Interviewer: The target is a Fis family transcriptional regulator from Burkholderiaceae: MNLQLAGAWLEREHVGFSDIQRFATQCRDGARSAGRESAALVLLGGRAAAFSERYEGVAVSTDVVDEFLADLRKETQVLLDASKSGDDSFLSALNAFATRIAPDLV

The starting design is an 80-residue minibinder: SALDEFFGQVEDPSEREFYMEAFEVLLAKAIRKGMSPEEAMKYIAKQYPPDMRKALEEFLKSEEGRRAVEALYEYLKAQQ

Predicted structure:
């Protein structure tokens, strides 16, 4: 598991609410061996897990799910682009992402 | 298919399915970029984690791997 594969998987045509939990699980499990990308996968997985838990057992509109997926895709791409730009860019992007999602992780 | 069998070495069925789903997306993306099947195979292998990349490259160079990808390539191209 890596950022490139995570981003590709999110681009699937028919990604729905149950797929968000699948994404969270794969990111978390994959982070154990993702080296330099481990922190990014933990954060992406954590955000996806938090969304899945918030709406567990609740009727969730497709608009809410689609908006979350769009945000997740965008954030994954930002992290991937920063990773390619160098370590300083990647650390900055990681910290910015963590700061934005921190209220949602708990 | 031979591709399903390659990813069959992944113990967890959910992880196996995830990797297969990502492969299909990457192949469709390669087709939209105008890549040949051979170019697409090289492009896709780079996207996988380093610990899978060598095995995937070897599979895609094999006759079985090439036929499986070419079949999927033609199917996906017809869908675009």
């Amino acid at each position: 598991m890596n950022l490139q594969l995570a981003g590709a998987w999110l681009e699937r045509e028919h990604v729905g609410f149950s797929d968000i939990q699948r994404f969270a699980t794969q990111c978390r499990d994959g982070a154990r061996s993702a080296g330099r990308e481990s922190a990014a996968l933990v954060l992406l997985g954590g955000r996806a897990a938090a969304f899945s838990e918030r709406y567990e057992g609740v009727a969730v509109s497709t608009d809410v799910v689609d908006e979350f997926l769009a945000d997740l895709r965008k954030e994954t791409q930002v992290l991937l682009d920063a990773s390619k730009s160098g370590d300083d860019s990647f650390l900055s992007a990681l910290n910015a992402f963590a700061t934005r999602i921190a209220p949602d992780l708990v | 298919s031979a591709l399903d069998e390659f990813f069959g070495q992944v113990e967890d069925p959910s992880e196996r399915e995830f990797y297969m789903e990502a492969f299909e997306v990457l192949l469709a993306k390669a087709i939209r970029k105008g890549m040949s099947p051979e170019e697409a195979m090289k492009y896709i292998a780079k996207q996988y984690p380093p610990d899978m990349r060598k095995a995937l490259e070897e599979f895609l160079k094999s006759e079985e791997g090439r036929r499986a990808v070419e079949a999927l390539y033609e199917y996906l191209k017809a869908q675009q």

Where do they meet?

Designer: The binder's second helix lies across target Met1, Leu5, Ala8 and Trp9, a largely nonpolar patch bordered by Arg12 and Arg22. Binder residues 47 to 49 cover the target's N-terminus. All structures and binding outcomes here are computed, with no experiment behind them.

Interviewer: Take the starting design as the reference. Which binds more tightly, it or a candidate with binder mutations E15D and Q47I?

Designer: The reference, by prediction. Binder position 15 only grazes target Gln26 either way. In the third helix, Ile47 touches target Gln4 and Leu5 but cannot keep glutamine's hydrogen bond to Gln4, which may be the cost.

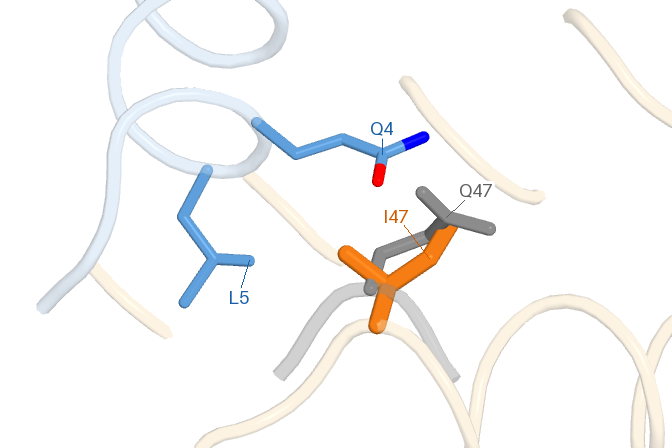
Q47I beside target Gln4 and Leu5, with the old side chain gray, the new one orange and target residues blue. In every panel, a dashed line is a polar contact in that particular model; the discussion ignores those that don't recur across predictions.

Interviewer: Assume E17G and F18L are introduced. Is binding predicted to drop?

Designer: Yes, sharply. Binder Phe18 rests against target Met1, Trp9, Phe23 and Gln26; leucine picks up Arg22 but loses Phe23. Binder position 17 hardly makes contact, though glycine could loosen the helix.

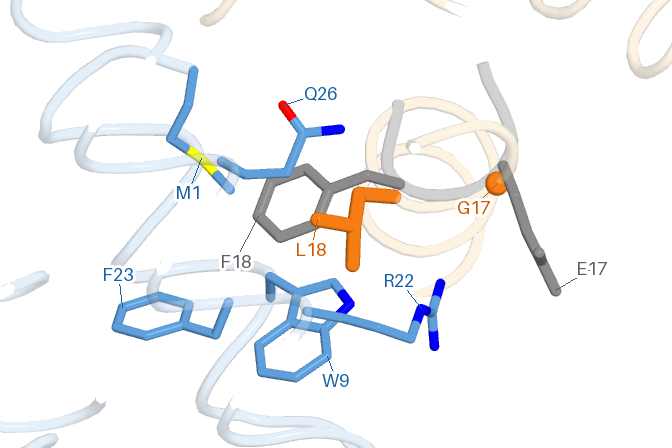
F18L and E17G with target Met1, Trp9, Arg22, Phe23 and Gln26.

Interviewer: Do A22M and V25A undermine what the reference does well?

Designer: Yes, predicted binding falls steeply. Binder Ala22 sits against target Leu5 and Trp9, and Val25 against target Ala8 and Arg12. Methionine may be too bulky, but the candidate has no reliable placement to show it.

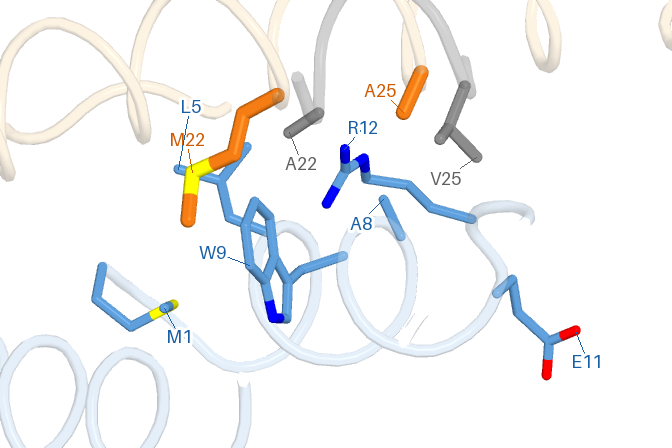
A22M and V25A with target Leu5, Ala8, Trp9 and Arg12.

Interviewer: What's the binding outcome of L26F with P49S?

Designer: A large predicted reduction, with the binder's position uncertain. Binder Leu26 normally meets target Ala8, where a ring might crowd. Binder Pro49 covers target Met1 and Asn2, and serine might slacken its loop.

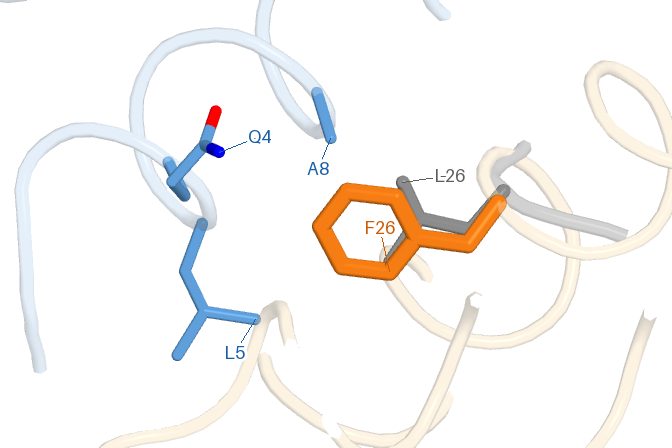
L26F near target Gln4, Leu5 and Ala8.

Interviewer: Would a candidate with E15K and E21A bind any differently?

Designer: Yes, it is expected to bind far more weakly, with no clear docking. Binder Glu21 hydrogen-bonds to target Trp9 and forms salt bridges with Arg12 and Arg22. Alanine can do neither, though the charge reversal at binder position 15 may contribute.

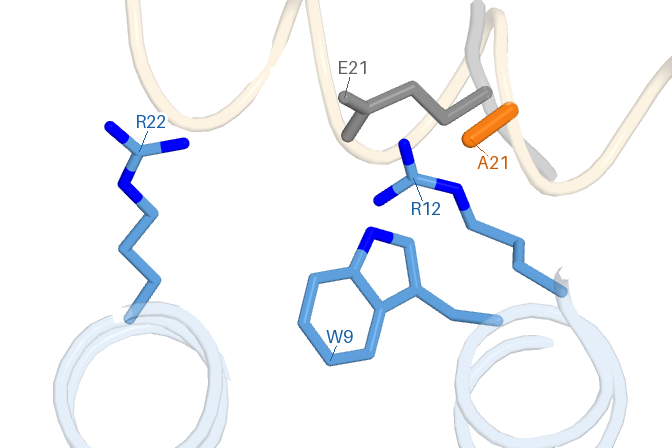
E21A with target Trp9, Arg12 and Arg22.

Interviewer: True or false: E15D with Y48A makes a weaker binder.

Designer: False; predicted binding barely shifts, and the reference stays. The binder's loop loses Tyr48's contact with target Leu5, but the binder's own Phe23 now touches that leucine. Binder Asp15 hydrogen-bonds to target Gln26 while approaching the like-charged Asp29. Gains and losses may cancel.

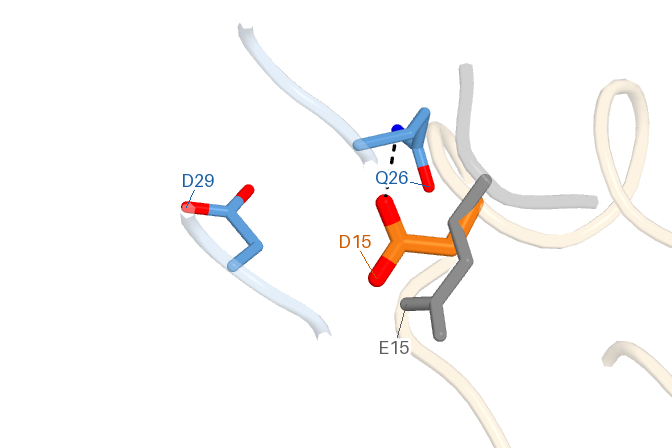
E15D near target Gln26 and Asp29.

Interviewer: Which binds more tightly, F18L with L26H or the reference?

Designer: The reference, by a wide predicted margin. The candidate cannot be placed with certainty. It removes the binder's aromatic ring beside target Trp9 and puts a polar histidine where leucine meets target Ala8; either could hurt.

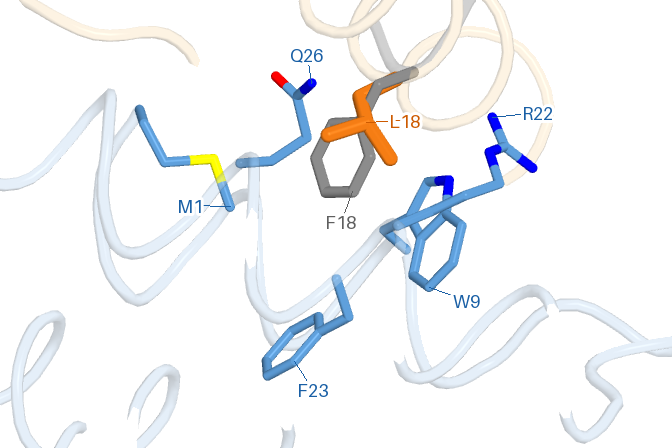
F18L overlaid on the reference's pose, with target Met1, Trp9, Phe23 and Gln26.

Interviewer: Suppose F18N and E21K go in. Is binding predicted to drop?

Designer: Yes, heavily, and no trustworthy complex emerges. Asparagine offers the target's nonpolar patch little, while lysine brings positive charge toward target Arg12 and Arg22. Both are plausible causes.

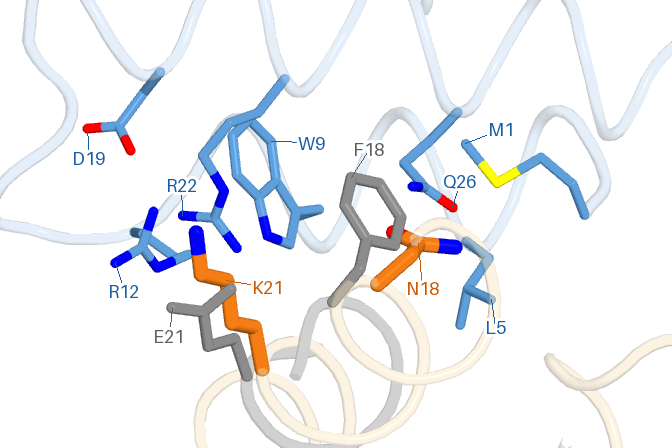
F18N and E21K overlaid on the reference's pose, with target Met1, Trp9, Arg12 and Arg22.

Interviewer: Do Y19R and E21F undermine the reference's strengths?

Designer: Yes, severely, in the prediction. Binder Tyr19 hydrogen-bonds to the backbone of target Met1 and leans on Leu5, a setting that may suit arginine poorly. Binder Phe21 cannot form salt bridges. With the docking unresolved, these remain inferences.

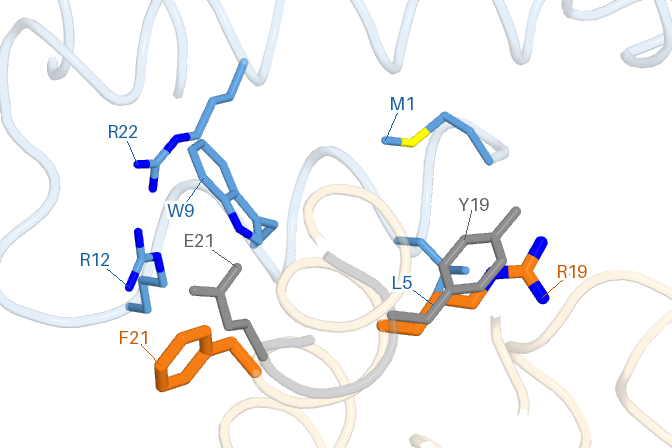
E21F and Y19R with target Met1, Leu5, Trp9, Arg12 and Arg22.

Interviewer: What comes of E15R with F18L?

Designer: A large reduction in predicted binding, and no settled arrangement. Leucine may again underfill the space beside target Trp9, but the new positive charge at the binder's edge could matter too.

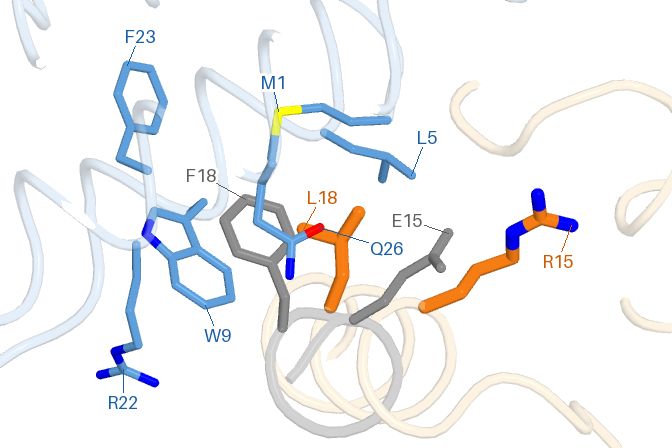
F18L and E15R with target Met1, Trp9, Arg22, Phe23 and Gln26.

Interviewer: Would E15V with E21D change the binding?

Designer: Yes, it is modelled as far weaker, with no dependable geometry. Binder Asp21 keeps the charge but is a carbon shorter, so reach toward target Trp9 and the arginines may matter. Valine, a poor helix former, could share the blame.

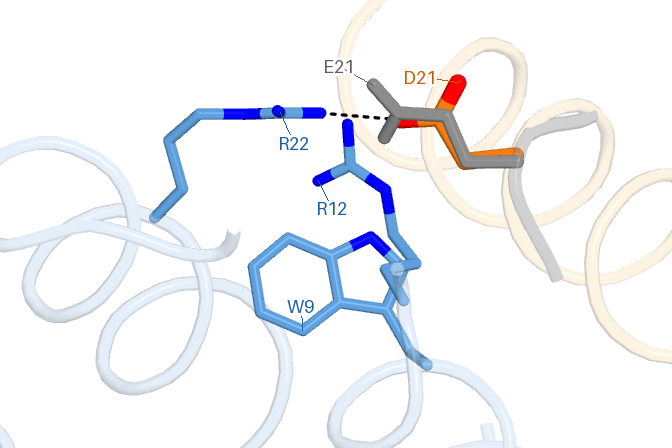
E21D with target Trp9, Arg12 and Arg22.

Interviewer: True or false: V25L with Y48H weakens binding.

Designer: True, the predicted loss is large and the placement doubtful. Leucine adds bulk against target Ala8 and Arg12, while histidine is a more polar neighbour for target Leu5. Since a candidate lacking binder Tyr48 keeps pace, crowding at 25 seems likelier.

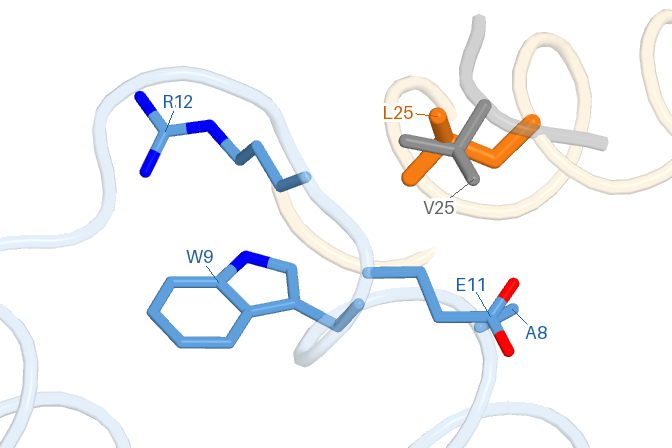
V25L near target Ala8, Trp9, Glu11 and Arg12.

Interviewer: Compare F18L plus P49K with the reference. Which holds more tightly?

Designer: The reference is predicted to, by far. The binder gives up the rings of Phe18 and Pro49, both neighbours of target Met1. That may explain why no convincing complex forms.

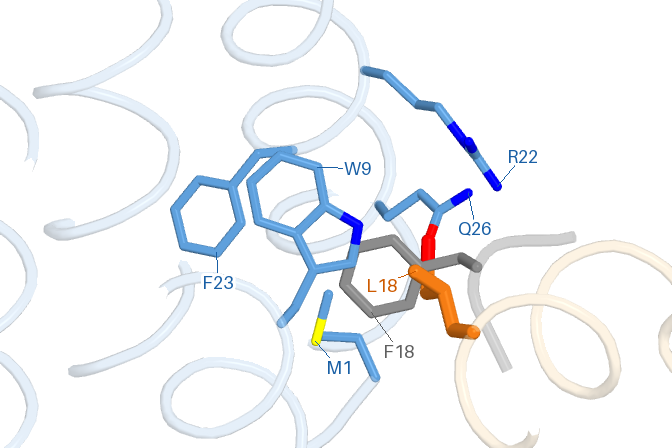
F18L with target Met1, Trp9, Arg22, Phe23 and Gln26.

Interviewer: With F18V and Q47D, is binding expected to drop?

Designer: Yes, greatly, leaving the docking unclear. Valine probably cannot span the target surface that phenylalanine covers, and the shorter, charged aspartate may miss the hydrogen bond to target Gln4.

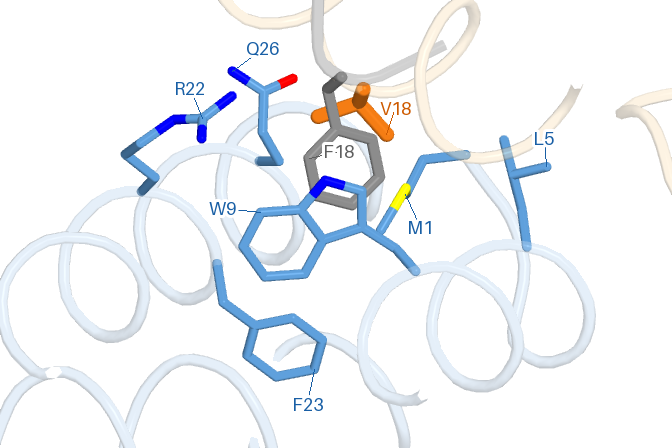
F18V overlaid on the reference's pose, with target Met1, Leu5, Trp9 and Phe23.

Interviewer: Do V25A and Q79R undermine the reference?

Designer: No, they build on it: predicted binding improves, and this becomes the reference. Binder Ala25 only brushes target Ala8 and Arg12, and position 79, in the last helix, makes no lasting contact before or after. The contacts don't explain the gain, though it points to A22M as the likelier problem in the earlier V25A pairing.

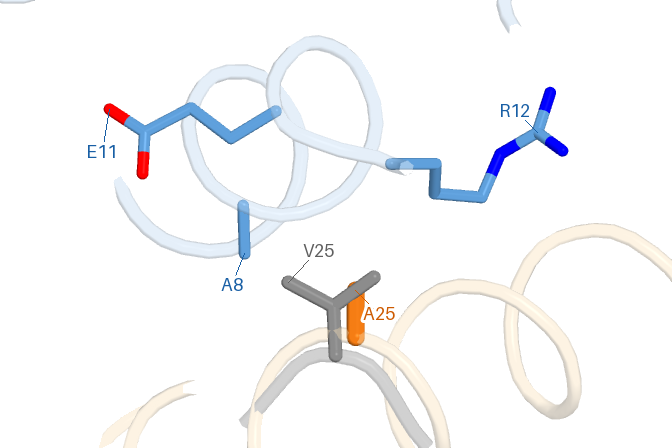
V25A near target Ala8, Glu11 and Arg12.

Interviewer: What's the outcome of adding M20R and K29Q to that new reference?

Designer: A large predicted improvement, and both are kept. Neither original residue, both in the binder's second helix, steadily touches the target. Arg20 still doesn't, but Gln29 hydrogen-bonds to target Gln4. Binder Phe18 and Ala22 gain contact with target Leu5, and Ala25 with target Ala8. Binder Tyr19 loses its hydrogen bond to target Met1, and some contacts with target Asn2 go. The helix may be seated better, but neither mutation can take sole credit.

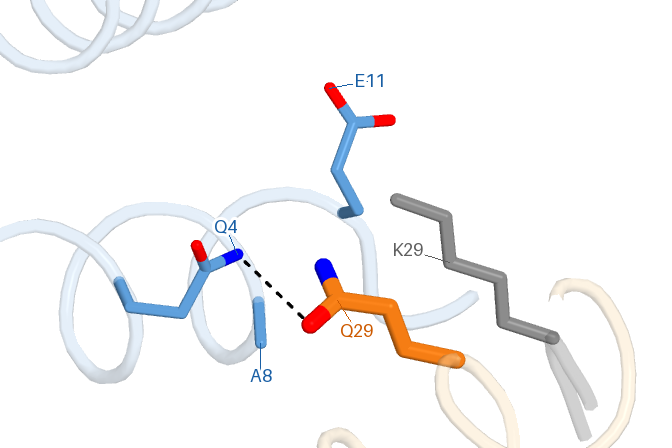
K29Q near target Gln4, Ala8 and Glu11.

Interviewer: Which design is best overall?

Designer: The one carrying M20R, V25A, K29Q and Q79R, predicted to bind far better than the start: SALDEFFGQVEDPSEREFYREAFEALLAQAIRKGMSPEEAMKYIAKQYPPDMRKALEEFLKSEEGRRAVEALYEYLKARQ

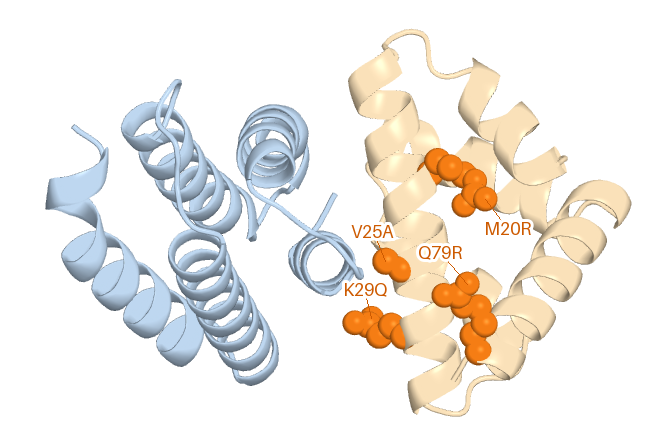
The final complex, target pale blue and binder pale orange, with side chains that differ from the start as orange spheres.

Interviewer: What does this target want from a binder?

Designer: The predictions favor an aromatic Phe18 against target Met1, Leu5 and Trp9, and a long, acidic Glu21 reaching target Trp9 and the arginines. They favor small side chains at binder 22 and 25, and leucine at 26, over target Leu5 and Ala8. Neutral hydrogen-bonding residues, binder Gln29, Tyr43 and Gln47, suit target Gln4, while binder Tyr19 and Pro49 cover target Met1. Binder Tyr48 looks more dispensable.

They disfavor shrinking binder residue 18, shortening or removing the acid at 21, and adding bulk at 22, 25 or 26. Because the mutations all come in pairs, each single-position preference is an inference.